# Fitting a minibinder to the helical face of a deaminase

The site on the SCP1.201-like deaminase from Saccharopolyspora posed a problem of shape and charge. Its helices present alanines, valines and leucines interspersed with acidic residues, so a binder has to cover a low-relief hydrophobic surface while accommodating the neighbouring carboxylates.

Target sequence: MAAVVGSTSGSAPQPVPPRRGTCHAIRRGELQEGDGVSAVGDLDQALAQVVDRITAALGLLTAAQDACDEAGEVLGFALEGTADPVALEVLAAVEPTSDELIHAYQAATCVIELITTYRRGLEVQQAVDKTPRSVAHPSTAGRIPTDAAHDRRWVEQIRKRLPRWEGGQTTGFGYDRDGTEFRITSGREDISESARLTLHNSDRFTPHSDRGAPTMITHVETKYAQMMREAGQTYGVIVLNNAVCNMDTGCGAAVRAILPLGSVLVVWQPGATKPIEINGEARP

Starting minibinder, 89 residues: MAKKLSKKEEKELKKKEKKEAKSFPLNIKYIREANKKGDAEALWLFAKYYIQGKLLEKVGDDEEQQDELMDVLFPIMMKFDERIEERLK

This is the structural model for those sequences.
């Protein structure tokens, strides 16, 4: 089970067919891996054109907000002191119109951020497919041992290299598909937004609120699970300097909803003599 | 007034509003006289066409950009119209 480098492709054949983002990506594996570069590049270019068009609309929306404010000022000056109920209703209609323009601007910005996050997922997937090494902060440190899920001596060596957790950011060492170590920290990044979108579209995760991002998307284990999903990595190990959150309703639920069926994430908490194993539940 | 318009009706309304916003009198004297007369429609159209007209001026003579502007503004101006119509009933 812990033989990520030595036997991941051979003795523990996890499903690795899909690659790429969650929206319109064509998955790899049983599909046309050799064609993925050209198709991914065409999709990325189309998405860039969509972003450019939305960005131009943002300029128009900003100008419209300015025009609304100016209209309100002109009308307020011209109608100063009025008691006419119609005049007062027209004056009162300007601010809600400006609010609608602000909301449209914010929605357009959100769409740009979602597309940008998806496009960055395409770039990570493409780099992993072409380069056997991870693109996420490779280290000169170690490589994962063949039985990382049971190698306590190795885990203690990794724990000595982790900073002491002092109530802030969680730090972990994770391992890519090739078994090469990388460092990852908690906090909101583009991968966190990818995880949010994955969880939002999942039929396996019950969100706490549709209005806000779940707080667990900033956690190391959740971010790593999303990185595994995007890379097609079906077995992962992470060693943390802080405890994971609630496994039933928090990070564990998020990780299960992110990782495909057949995928496993092994998590070593500080001081633990045994890891937590989280099995993916996401459908292909 | 907040009824669904057909695609054809919506296109014709945008075209009409673009033309009217370019020609509407946007000066304080006009508005003060309209208010004095209690001309609710003139006040309503002034607020609406001030916004649209200023934006059309900023975009300039590019017809495609003018049409894109009207597409962006249309749902917002429909809500503006709807709000005023409901309050005047």
């Amino acid at each position: 089970m812990a033989a990520v480098v030595g036997s991941t492709s051979g003795s523990a054949p996890q499903p690795v067919p899909p690659r790429r983002g969650t929206c319109h990506a064509i998955r790899r594996g049983e599909l046309q891996e050799g064609d993925g570069v050209s198709a991914v590049g065409d999709l990325d270019q189309a998405l860039a054109q969509v972003v450019d068009r939305i960005t131009a609309a943002l300029g128009l929306l900003t100008a419209a907000q300015d025009a609304c404010d100016e209209a309100g000022e002109v009308l307020g000056f011209a109608l100063e002191g009025t008691a006419d109920p119609v005049a007062l209703e027209v004056l009162a209609a300007v601010e809600p119109t400006s609010d609608e323009l602000i909301h449209a601007y914010q929605a357009a910005t959100c769409v740009i951020e979602l597309i940008t996050t998806y496009r960055r997922g395409l770039e990570v997937q493409q780099a992993v497919d072409k380069t056997p090494r991870s693109v996420a902060h490779p280290s000169t440190a170690g490589r994962i041992p063949t039985d990382a899920a049971h190698d306590r001596r190795w885990v203690e060596q990794i724990r000595k290299r982790l900073p002491r957790w002092e109530g802030g950011q969680t730090t972990g060492f994770g391992y890519d598909r090739d078994g090469t170590e990388f460092r990852i920290t908690s906090g909101r990044e583009d991968i966190s937004e990818s995880a949010r979108l994955t969880l939002h579209n999942s039929d396996r995760f019950t969100p706490h609120s549709d209005r806000g991002a779940p707080t667990m998307i900033t956690h190391v284990e959740t971010k790593y699970a999303q990185m595994m999903r995007e890379a097609g990595q079906t077995y992962g190990v992470i060693v943390l300097n802080n405890a994971v959150c609630n496994m039933d309703t928090g990070c564990g639920a998020a990780v299960r909803a992110i990782l495909p069926l057949g995928s496993v994430l092994v998590v070593w908490q500080p001081g633990a003599t045994k890891p937590i194993e989280i099995n993916g539940e996401a459908r292909p | 007034m907040a009824k669904k318009l057909s695609k054809k009706e919506e296109k014709e309304l945008k075209k009409k509003e673009k033309k009217e916003a370019k020609s509407f009198p946007l000066n304080i004297k006009y508005i003060r006289e309209a208010n004095k007369k209690g001309d609710a429609e003139a006040l309503w159209l002034f607020a609406k066409y001030y916004i649209q007209g200023k934006l059309l001026e900023k975009v300039g003579d590019d017809e495609e950009q003018q049409d894109e502007l009207m597409d962006v503004l249309f749902p917002i101006m429909m809500k503006f119209d709807e709000r005023i119509e409901e309050r005047l009933k």

All structures and binding outcomes here were computed predictions, not experimental measurements. Each trial made substitutions in the incumbent, the best-ranked binder up to that point.

## Trial 1

The binder received W to M at position 44 and I to F at position 76. W44 had only grazed target V90, while I76, in helix 4, had rested on target L101.

Predicted affinity rose sharply, and the variant became the incumbent. M44 remained marginal, but F76 reached target L61, E100, L101 and A104. The broad ring probably bridged the target helices better, although neither substitution was tried alone.

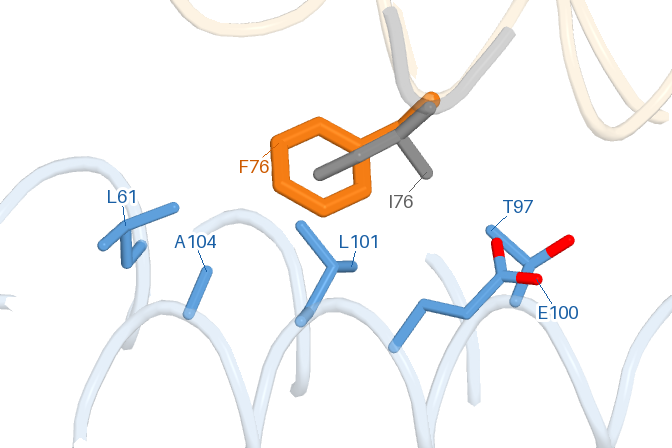
I to F at position 76, with the old side chain gray, the new one orange, and target L61, T97, E100, L101 and A104 blue. The close-ups each come from a single predicted structure, whose polar contacts are dashed; some don't hold up in repeat predictions, and the text doesn't count them.

## Trial 2

Binder helix 2 took I to Q at position 28 and R to N at position 32. I28 had lain against target F77 and A78, and R32 had hydrogen-bonded to their backbone.

The variant ranked far worse and was dropped. Q28 only brushed target A78, and N32 held no steady contact. Glutamine plausibly suited the nonpolar patch poorly, while asparagine may have been too short to reach the backbone.

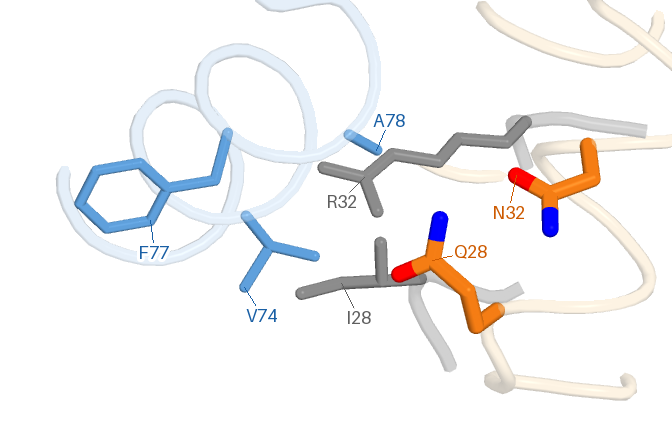
I to Q at position 28 and R to N at position 32, beside target V74, F77 and A78.

## Trial 3

The substitutions were R to L at position 83 and R to E at position 87. R83 had touched target P96, hydrogen-bonded to T97 and the A93 backbone, and formed a salt bridge with E100. R87 had paired with target E89.

The modelled interface deteriorated severely, and the incumbent stayed. No reliable binding arrangement emerged. Removing positive charge and adding a carboxylate near target glutamates was a likely cause.

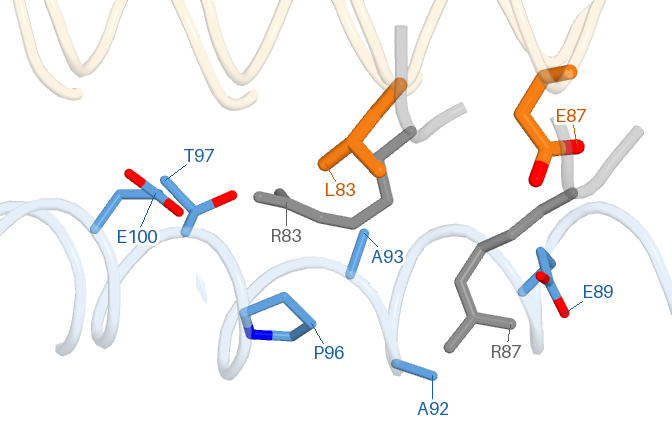
R to L at position 83 and R to E at position 87, near target E89, A93, T97 and E100.

## Trial 4

This trial combined F to L at position 46, F to A at position 76 and R to K at position 83. F46 had covered target V74 and L75, F76 had bridged target L61 and L101, and R83 had bonded to target A93, T97 and E100.

Predicted affinity fell steeply, so nothing was kept. The variant could not be placed with confidence. Lost aromatic packing and lysine's more limited hydrogen bonding could both have contributed.

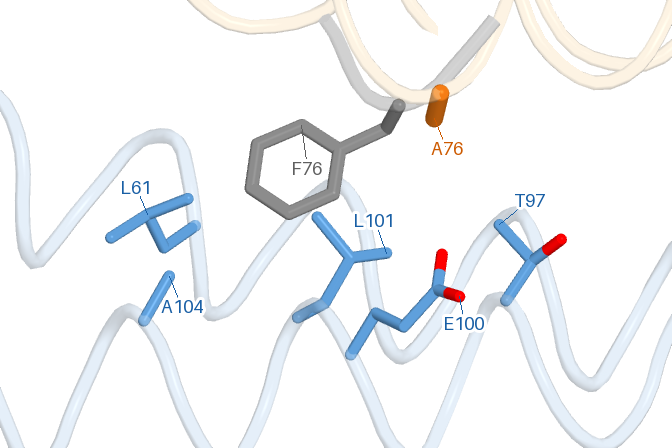
F to A at position 76, overlaid on the incumbent's pose, with target L61, E100, L101 and A104.

## Trial 5

Binder helix 4 received F to R at position 76 and R to L at position 87. F76 had sat among target L61, E100, L101 and A104, and R87 had formed a salt bridge with target E89.

The variant was expected to be a much weaker binder and was set aside. Its position on the target was uncertain, but burying arginine's charge between leucines was a plausible cost.

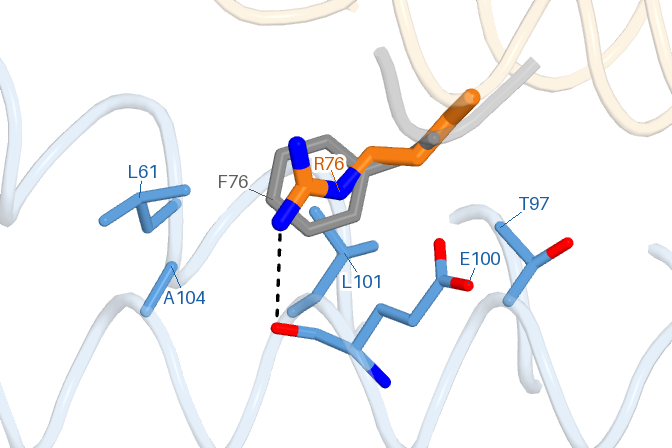
F to R at position 76, among target L61, E100, L101 and A104.

## Trial 6

F to V at position 76 accompanied R to K at position 83. F76 had filled the space by target L61 and L101, and R83 had made polar contacts with target A93, T97 and E100.

The pair ranked far worse, leaving the incumbent in place. No dependable complex was obtained. Valine may have been too small, or lysine a poor replacement for arginine despite its matching charge.

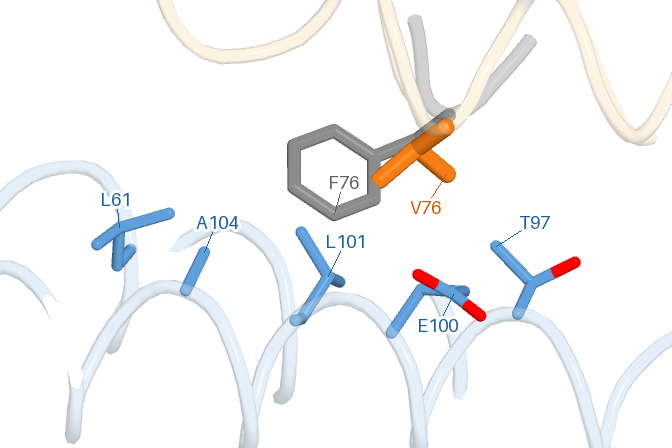
F to V at position 76, facing target L61, E100, L101 and A104.

## Trial 7

The binder took M to E at position 44 and F to R at position 80. M44 had skimmed target V90, and F80 had covered target A93 and V94.

These substitutions were expected to reduce affinity greatly and were discarded. The binding geometry was unresolved. Both introduced charges facing nonpolar residues, which probably offered little compensation for the loss of surrounding water.

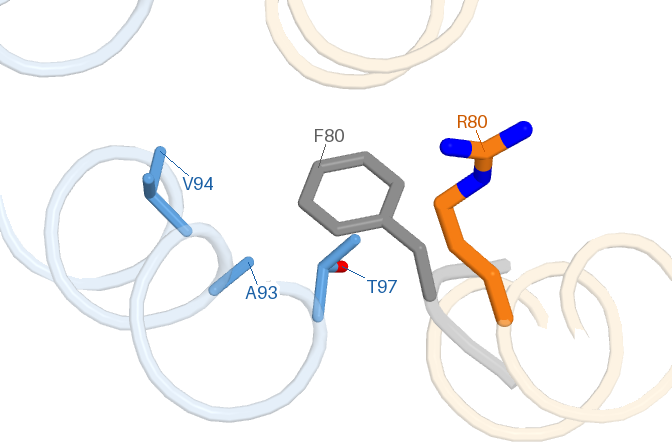
F to R at position 80, beside target A93, V94 and T97.

## Trial 8

Binder helix 3 received F to M at position 46 and L to F at position 55. F46 had contacted target V74 and L75, and L55 had lain across target A63, A64 and A67.

The variant ranked far worse, and the incumbent was retained. Its contacts could not be assigned reliably. A rigid ring may have crowded the alanine patch, and methionine may have packed less well than F46.

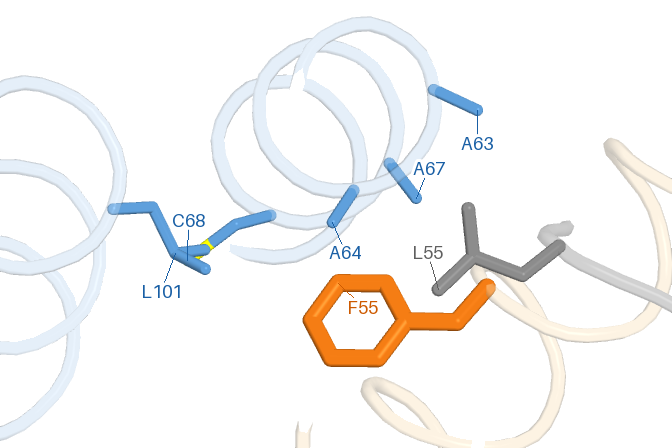
L to F at position 55, near target A63, A64, A67 and C68.

## Trial 9

The substitutions were L to W at position 55, V to M at position 72, R to W at position 83 and R to K at position 87. On the target, L55 had met the alanine patch, V72 had touched L61, and the arginines had paired with E100 and E89.

Predicted affinity fell heavily, and none was carried forward. The binder found no convincing placement. Excess bulk at position 55 and loss of the R83 polar contacts were both possible explanations.

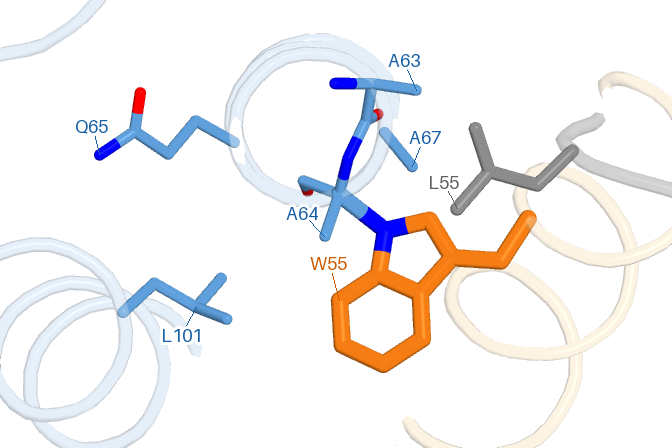
L to W at position 55, against target A63, A64, Q65 and A67.

## Trial 10

This trial made L to A at position 55, V to L at position 72, and F to L at positions 76 and 80. L55 had covered the target's alanine patch, V72 and F76 had shared target L61, and F80 had rested on target A93 and V94.

The modelled interface improved, giving a new incumbent. A55 made only glancing contact, while binder K54 gained target A67 and binder K58 gained target A63 and D66. L72 met target L60, L76 kept target E100 and L101, and L80 kept target A93 and V94. Binder R32 lost its backbone hydrogen bond to target F77. The smaller residue at 55 may have let helix 3 settle closer, though its effect was not isolated.

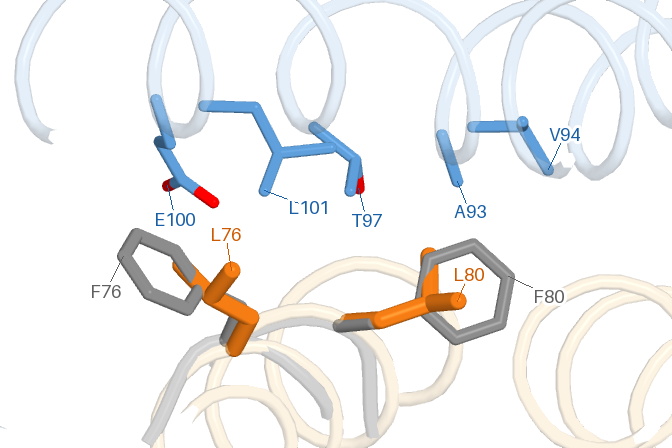
F to L at positions 76 and 80, with the binders overlaid, beside target A93, V94, E100 and L101.

## Trial 11

The binder received R to K at position 32, A to P at position 40 and R to K at position 83. R32 had lightly touched target F77 and A78, A40 had grazed target V86, and R83 had bonded to target A93, T97 and E100.

The result ranked far worse and was not kept. K32 and P40 packed against target A78 and V86 respectively, but K83 had no steady partner. Binder L72 and L80 also lost target L60 and V94. Loss of the arginine network was a likely cause, although proline could also have disturbed helix 3.

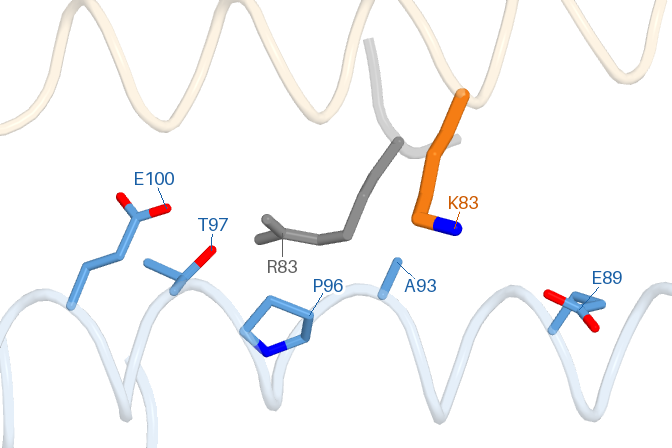
R to K at position 83, near target A93, P96, T97 and E100.

## Trial 12

The substitutions were I to V at position 28, L to F at position 43, V to I at position 59 and L to R at position 72. I28 had contacted target F77 and A78, L43 had met target A87 and V90, and V59 and L72 had shared target L60.

A much weaker binder was predicted, so the incumbent stood. With no trustworthy pose, the cause remained open; crowding at position 43 and a charge against target L60 were candidates.

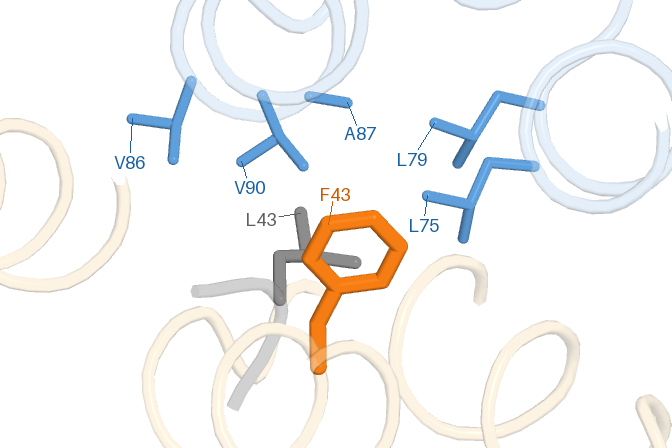
L to F at position 43, among target L75, L79, V86, A87 and V90.

## Trial 13

Binder helix 4 took L to F at positions 76 and 80 and R to A at position 87. L76 had touched target E100 and L101, L80 had covered target A93 and V94, and R87 had formed a salt bridge with target E89.

Predicted affinity rose, and this variant became the incumbent. The phenylalanines kept the leucines' partners, and A87 touched target E89 without a salt bridge. Binder N35 gained a hydrogen bond to target T82, while binder F46 lost target V74. The rings perhaps filled the same spaces more fully, and the charge pair at position 87 appeared dispensable here.

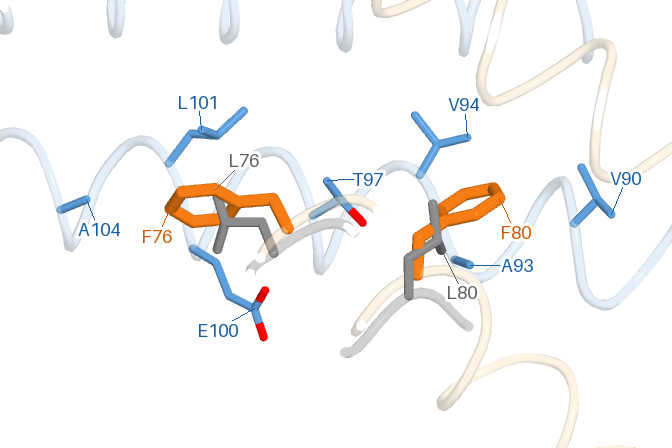
L to F at positions 76 and 80, facing target A93, V94, E100 and L101.

## Trial 14

This trial combined F to N at position 46, K to W at position 58 and L to Y at position 72. F46 had rested on target L75, and L72 on target L60 and L61. K58 had run along target A63, D66 and A67 and paired with E70.

The variant ranked worse and was dropped. N46 had no steady contact, W58 kept only target A63, and Y72 met target A57 and L60. Binder K54 took over the salt bridge to target E70, so lost packing may have mattered more than lost charge.

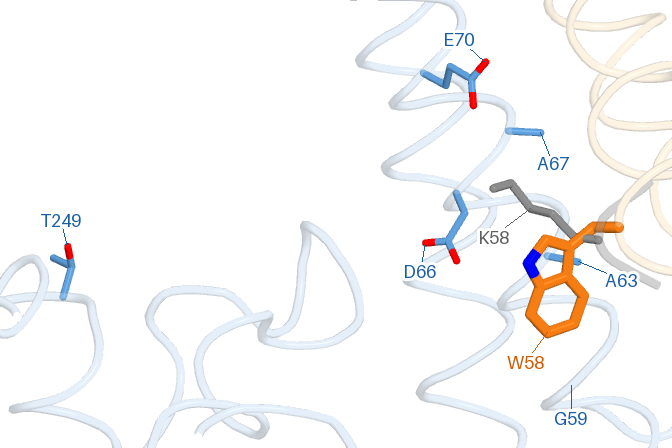
K to W at position 58, beside target A63, D66, A67 and E70.

## The resulting design

The trial 13 variant was best overall and ranked far better than the start, with a confidently predicted interface. It differed from the starting binder by carrying M44, A55, L72, F76 and A87.

Final sequence: MAKKLSKKEEKELKKKEKKEAKSFPLNIKYIREANKKGDAEALMLFAKYYIQGKALEKVGDDEEQQDELMDLLFPFMMKFDERIEEALK

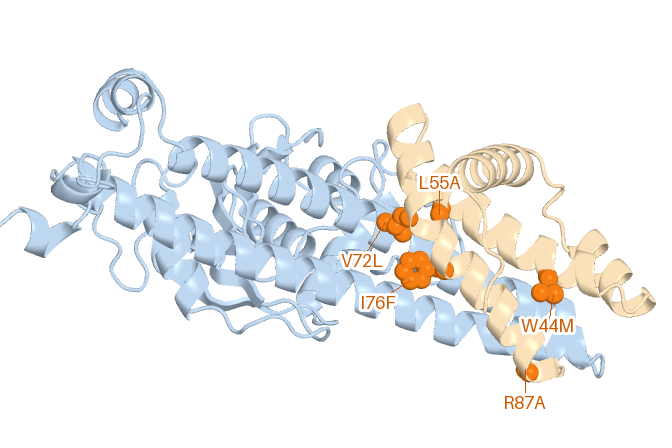
The whole final complex, with the target pale blue, the binder pale orange and side chains that differ from the start as orange spheres.

## What this target wants from a binder

Because substitutions always came in groups, preferences at single positions remain inferences. The predictions favored a hydrophobic face on binder helix 4: phenylalanine at 76 against target E100 and L101, phenylalanine at 80 over target A93 and V94, and leucine at 72 by target L60 and L61. Leucine was also tolerated at 76 and 80. Alongside this face they favored arginine at 83, paired with target E100; every variant that replaced it, even with lysine, ranked far worse.

Elsewhere, the predictions favored binder I28 and R32 at target F77 and A78, binder L43 at target V86 and A87, binder F46 on target L75, and binder K58 near target E70. Alanine sufficed at binder positions 55 and 87. They disfavored variants with aromatic bulk at 43, 55 or 58, small side chains at 76, polar replacements at 28 or 46, or charges at 44, 72, 76 or 80.